Design review of a minibinder against an HK97 gp10 family phage protein

The starting design was a 63-residue minibinder that met its target, an HK97 gp10 family phage protein, with two helices and an intervening strand.

Target sequence: MPRVTWNGEALAARILSSVVDGAEEWARADAMPLAVENCPIDQGALRGSQTVKREDNSVIMGFGGQAAPYALIVHEDQTVYHPVGKAKFLEDSFNEKLPDLPEKIVNRIKGSL

Starting design: SKREKLISELLELVREELENFGIRPRIFPPDEDEDDDDEKDEKDKNKKLREKILAIIKKVLAQ

This is the structural model for those sequences.
Amino acid sequence: MPRVTWNGEALAARILSSVVDGAEEWARADAMPLAVENCPIDQGALRGSQTVKREDNSVIMGFGGQAAPYALIVHEDQTVYHPVGKAKFLEDSFNEKLPDLPEKIVNRIKGSL
Amino acid sequence: SKREKLISELLELVREELENFGIRPRIFPPDEDEDDDDEKDEKDKNKKLREKILAIIKKVLAQ
């Protein structure tokens, strides 16, 4: 007979940690790889500026910074031809993978129960 | 079972809160000083999300 030991605050904290872990895993394994594939290669440092980082219960994924200060221009300028990649590479890739996120999170929660 | 109900309720919470999660795409600026991060807002989101999880646990497991 399965028995759930009541400690709601500890369980809630563990589930929250699993949500954030699942989101980070999704970003690193699903969303960022597609974003890198769509990231133009004619600016060599841009792909290398890929970052997935965790701040508290936030996960941030992106490109740019000091290594690729032009990243915003490349992302937003849809008038430039890219032989590989495209403008909006981060935004489009994030949105394309976003529907997979809930199941990835729930699978992580299942493993932590 | 209560485990199955908990997982089902948590799935619905995750789907409902997907846009309110702290997962964000960002183009990082070349200059990161000025440091105007909204850490208060992130702590408030964490508190709200934890409270919603706790409410689901209480609802499902205290029946």

The binder's first helix lay along target residues P102 to L113, and its second covered target W6 to L16. Its strand paired with the backbone of target V59 to F63, while binder I23, P25 and I27 rested on a largely hydrophobic surface including target W26, L90 and F94.

All structures were predictions, and every effect on binding was computed from them rather than measured. Each step made substitutions in the incumbent, the best binder up to that point.

1. F28P and R50E made predicted affinity fall sharply, and the variant had no reliable placement on the target. Binder F28 had covered target T51, K53 and I60 and formed backbone hydrogen bonds with F63 and G65, while binder R50 had rested on target L16. Proline lacks an amide hydrogen and glutamate reversed a charge, but their effects could not be separated.

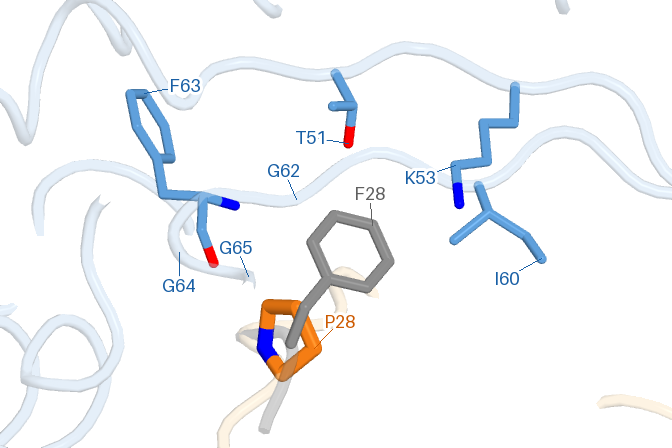
F28P beside target T51, K53, I60 and F63, with the old side chain gray, the new one orange and target residues blue. Each close-up shows one of several predicted models, with close polar atoms joined by dashes; a bond that most other predictions lack is treated as absent in the text.

2. With F28P and N46S, the modelled interface deteriorated badly, again without a dependable pose. Serine shortened a second-helix side chain that had touched target N57. The shared proline suggested that this design relied on F28, although it had not been tested alone.

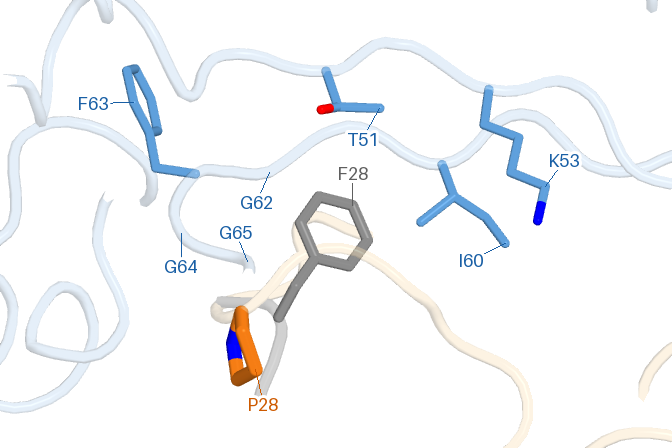
F28P near target I60 and F63 to G65.

3. G22Q with I27D scored below the incumbent, and its position was uncertain. Binder G22 had hydrogen-bonded to the backbone of target V59, and binder I27 had nestled among target A71, L72, H75 and L90. Glutamine may have restricted the turn into the strand, or aspartate may have been costly to bury.

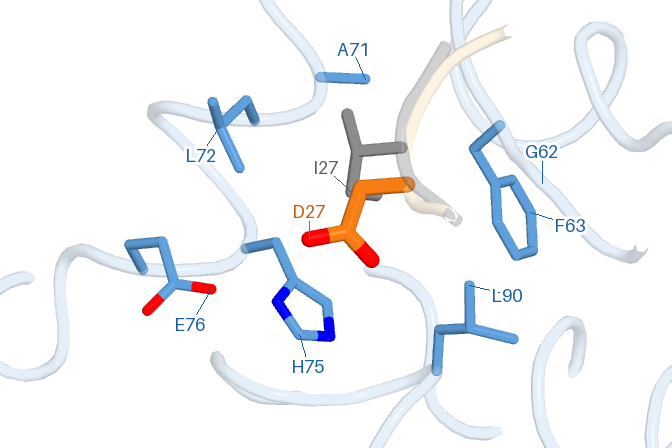
I27D among target A71, L72, H75 and L90.

4. R3E and L54E left predicted affinity about level, so the incumbent stayed. Binder residue 3 exchanged a hydrogen bond to the backbone of target K110 for contact with L113. Binder E54 kept target A12 but let go of G8 and E9. Both positions appeared fairly tolerant.

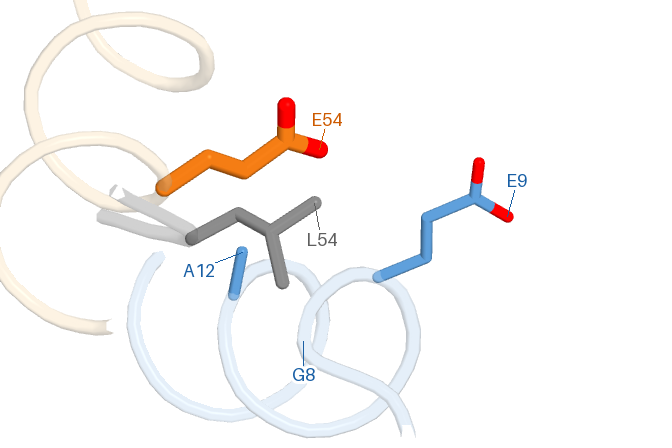
L54E alongside target G8, E9 and A12.

5. Predicted affinity was lower with I27Y and R50H, and no pose could be trusted. Tyrosine may have been too bulky for the recess by target L72 and L90, though histidine also changed the side chain facing target L16.

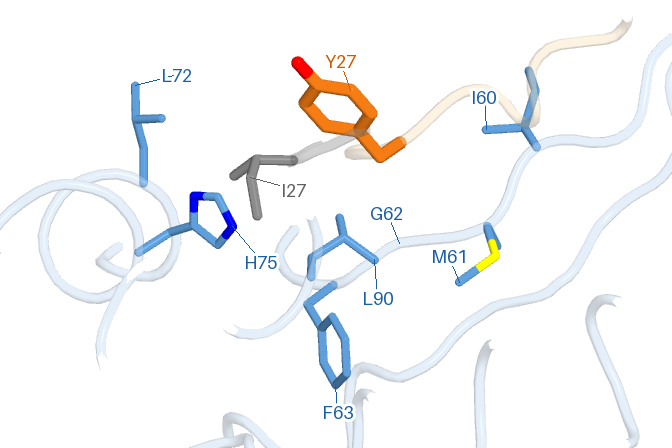
I27Y near target L72, H75 and L90, with the variant laid onto the earlier design's pose.

6. R26N and I27Y also scored below the incumbent, with the binding mode unresolved. Binder R26 had lain across target I60 and paired with the backbone of M61 and F63. Asparagine favors strands less, but the repeated tyrosine made position 27 the likelier cause.

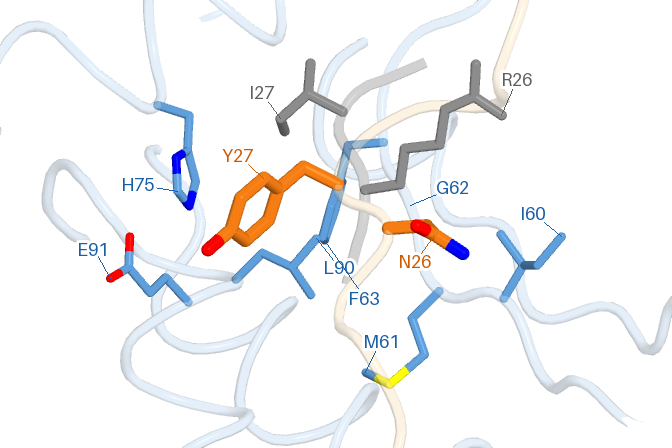
R26N and I27Y near target I60 to F63, H75 and L90.

7. The modelled interface deteriorated with I27F, F28P and N46Q, which gave no reliable pose. Phenylalanine lacks tyrosine's hydroxyl but would still put a ring against target L72 and L90. The accompanying changes beside target F63 and N57 kept this from being a clean test of size.

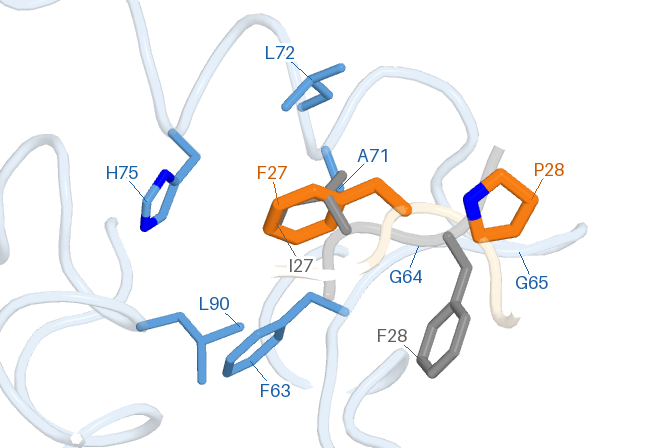
I27F and F28P near target F63 to G65, L72 and L90.

8. L18F, N46D and I57E lowered predicted affinity and left the placement in doubt. Binder L18 had touched target L101 and P102, N46 had met target N57, and I57 had covered target L11, A12 and I15. A charge on that last, nonpolar patch was a plausible liability, as was crowding at position 18.

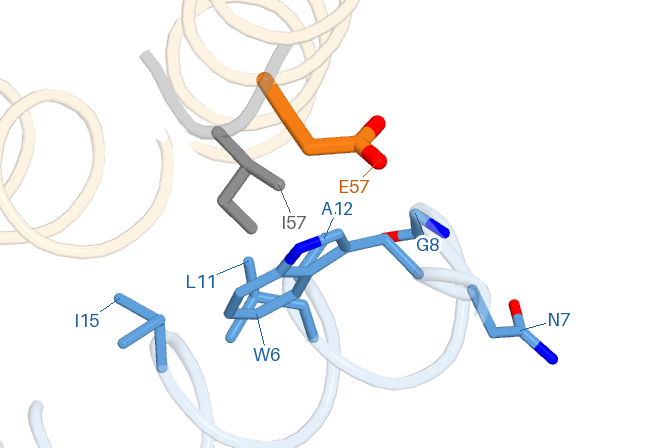
I57E facing target L11, A12 and I15.

9. L18V, P25L and N46P raised predicted affinity, and the variant became the incumbent. Binder L25 retained target L90 and F94 and added M61, probably filling the space beside the strand better than proline. Binder V18 kept target L101 and traded P102 for L98, while P46 stayed against target N57. Elsewhere, binder I23 lost target V59, and F28 lost target T51 and K53. No single substitution could be credited.

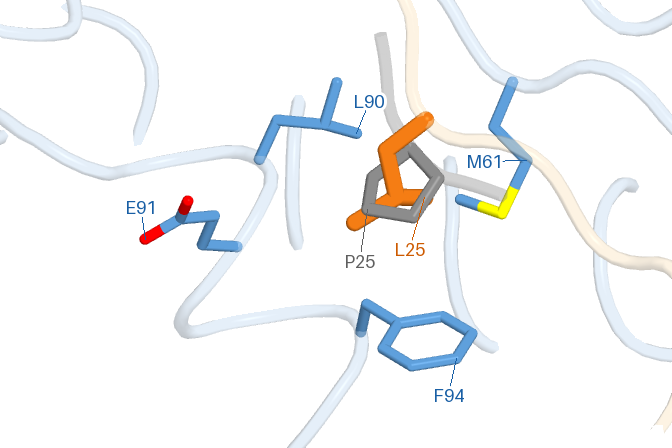
P25L beside target M61, L90 and F94.

10. F28P and E42A improved the modelled interface and were carried forward. Binder P28 kept contact with target G64, but the backbone bonds from binder 26 and 28 to target F63 and G65 disappeared. In return, binder P29 settled on target T51 and G62, and binder G22 bonded to target S58, which A42 only grazed. F28 had already shed part of its packing, perhaps explaining why proline was now accommodated, although removing E42 may also have mattered.

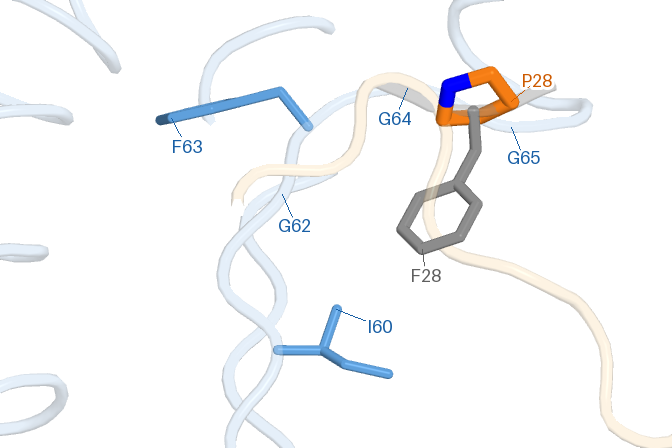
F28P next to target G62 to G65.

11. Predicted affinity fell with F21M and I57Y. Binder M21 held target V19 and I105 but lost L101. Binder Y57 left target L11, A12 and I15 for N7 and G8, suggesting that the ring did not fit where isoleucine had. The bond from binder R3 to target K110 also vanished.

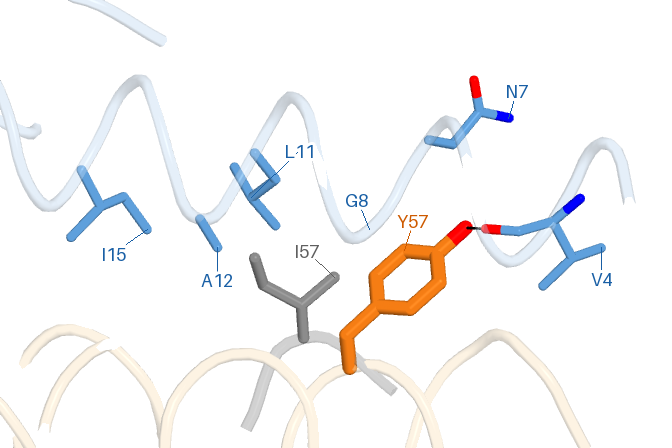
I57Y near target N7, G8, L11 and I15.

12. L10Y, R24Q and L25F scored far below the incumbent, with no credible pose. Binder R24 had formed a salt bridge with target E55 and a hydrogen bond with S58, and glutamine removed its charge. Rings also replaced the binder leucines against target I15 and against M61, L90 and F94, so crowding may have contributed.

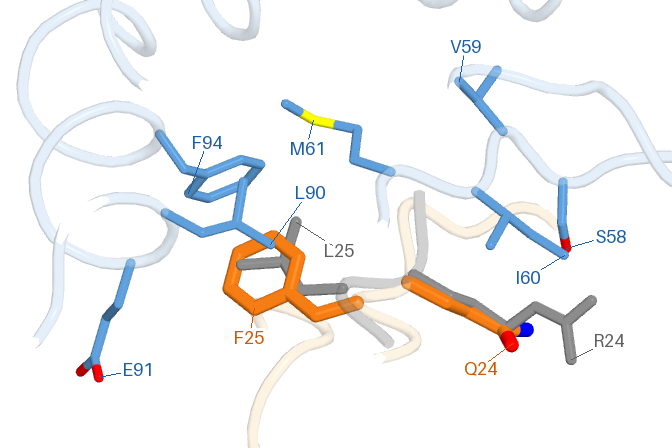
R24Q and L25F near target S58 to M61, L90 and F94.

13. With L6W, I23L and L54F, predicted affinity was much lower. Binder W6 newly reached target L11 and I15, binder L23 traded target A23 for V59, and binder F54 traded target A12 for W6. Along the first helix, binder R3 and I7 lost target K110 and V14 lost P102, while L11 and R15 found new partners. The added bulk may have displaced that helix.

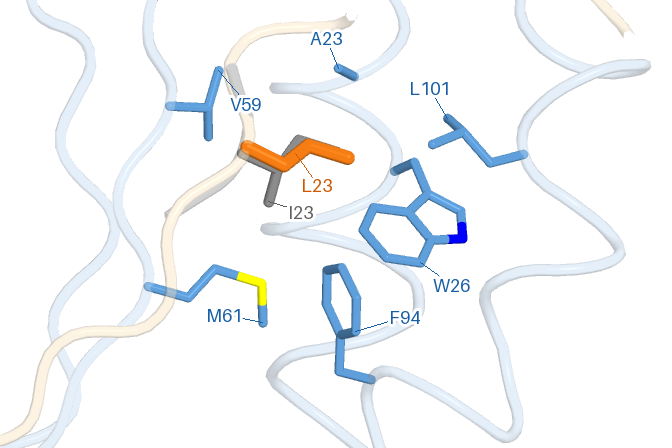
I23L among target A23, W26, V59 and F94.

14. V14L and L61Y scored above the incumbent and replaced it. Binder L14 kept target P102 and I105 and extended to V19. Binder Y61 lay against target W6, where leucine no longer made steady contact. Both seemed to fill available space without disturbing their neighbors.

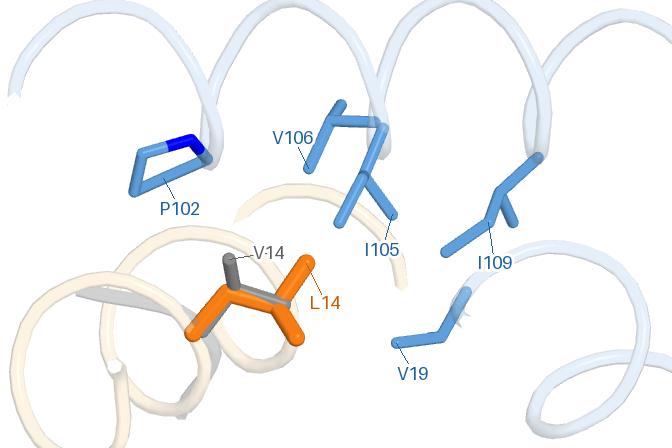
V14L between target V19, P102 and I105.

15. I7Q, F21H and I23V caused the modelled interface to deteriorate sharply. Binder Q7 preserved its contacts, but H21 lost target L101 and I105, and V23 kept only target F94, giving up A23, W26 and M61. Binder bonds to target K110, S58 and E55 also went. A more polar residue and a shorter one probably left this hydrophobic region underfilled.

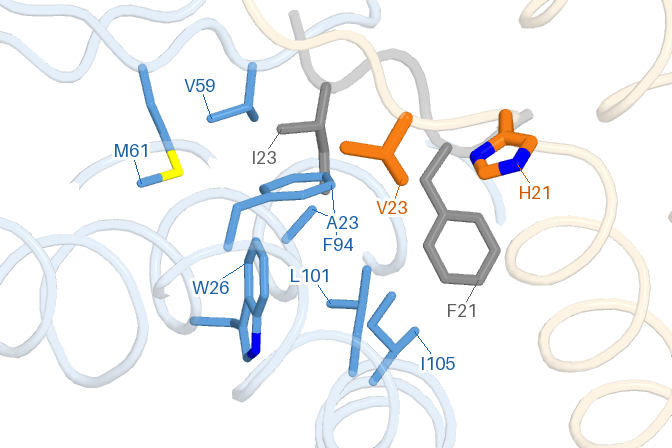
F21H and I23V near target W26, F94, L101 and I105.

16. R50F and L54M produced essentially no change in predicted affinity and were not kept. Binder F50 added target A13 to A12 and L16, while M54 reproduced leucine's contacts with target G8, E9 and A12. Extra hydrophobic coverage here brought no evident benefit.

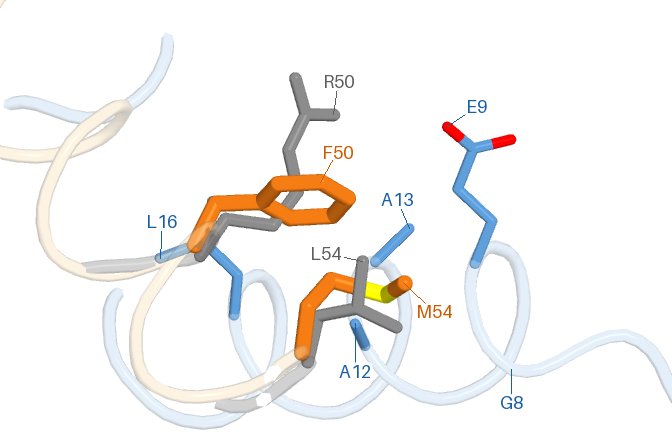
R50F and L54M along target G8, E9, A12, A13 and L16.

17. Predicted affinity dropped with R50M and Y61F. Binder M50 touched the same target residues as the phenylalanine in step 16, but F61 left target W6 and only brushed L11. Binder R3 and I7 lost target K110, and L10 lost target I15, though L11 and L14 gained contacts. This hinted that tyrosine helped seat the helices, without isolating its role.

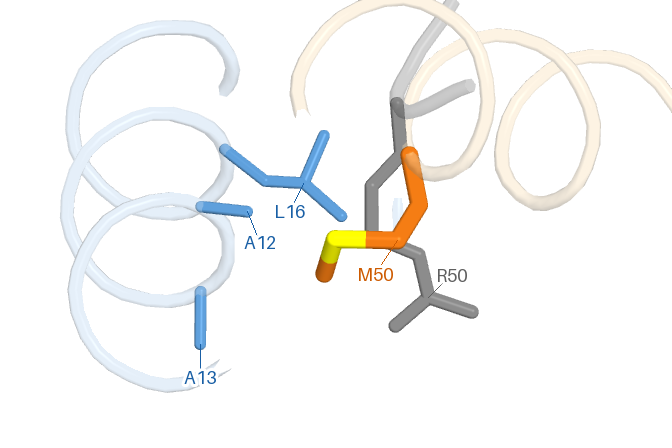
R50M facing target A12, A13 and L16.

18. L10I with R24E scored far below the incumbent. Binder E24 kept its backbone pairing with target V59 and M61 but lost the salt bridge to E55 and the packing on I60. Repulsion from target E55 was a likely contributor. Binder I10 also made only glancing contact with target I15 and I109, which leucine had covered.

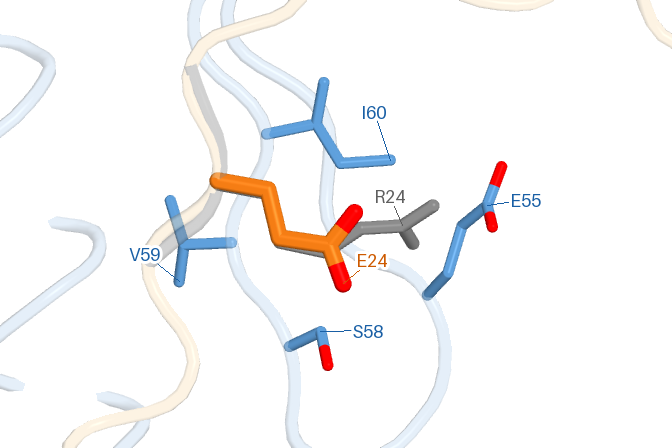
R24E beside target E55 and S58 to I60.

19. Predicted affinity rose with F21I and R50K, giving a new incumbent. Binder I21 retained target L101 and I105 and added V19. Binder K50 formed a salt bridge with target E9 and covered A12, A13 and L16, although binder L49 lost target L16. Because phenylalanine and methionine had also reached A13, the charge pair was the more distinctive feature, but its effect was not separated from that of I21.

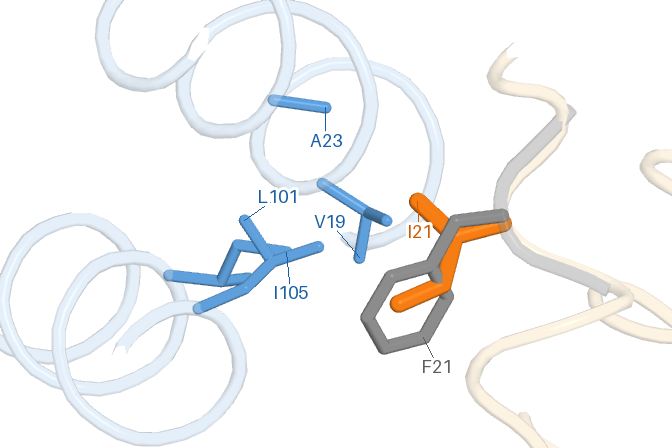
F21I among target V19, L101 and I105.

The design from step 19 was the best overall, with a confidently modelled interface that scored far above the start. It carried V14L, L18V, F21I, P25L, F28P, E42A, N46P, R50K and L61Y.

Final design: SKREKLISELLELLREEVENIGIRLRIPPPDEDEDDDDEKDAKDKPKKLKEKILAIIKKVYAQ

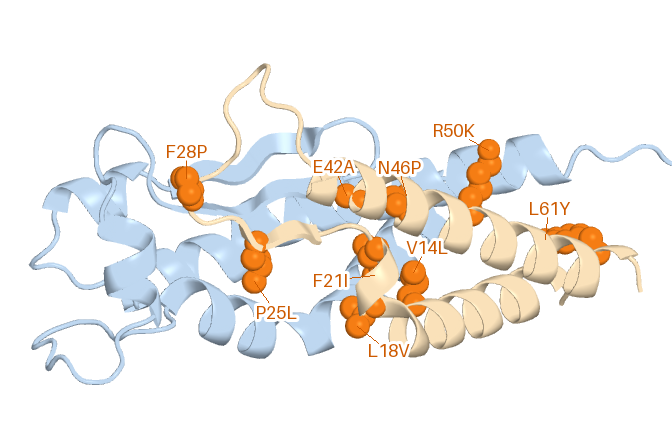
The final complex, with the target pale blue, the binder pale orange and side chains that differed from the start as orange spheres.

The predictions favored a binder strand paired with target V59 and M61 and flanked by well-fitted aliphatic side chains. These were isoleucine at binder 23 against target W26 and F94, leucine at 25 against target M61 and L90, and isoleucine at 27 against target L72 and H75. Arginine was preferred at binder 24, near target E55 and I60, although its salt bridge was absent from the final model. Proline at 28 was favored only in a later background.

On the helices, the models favored leucine at binder 10 and 14, valine at 18 and isoleucine at 21, covering target I15, V19 and the nonpolar face from L98 to I109. They also favored lysine at binder 50 near target E9, isoleucine at 57 on target L11 and I15, and tyrosine at 61 against target W6. Binder positions 3 and 54 appeared more forgiving.

Since substitutions always came in combination, the cautions were inferences. The predictions argued against rings or acids at binder 27 and 57, a shorter residue at 23, histidine at 21, loss of the positive charge at 24, and large aromatics at 6 and 10.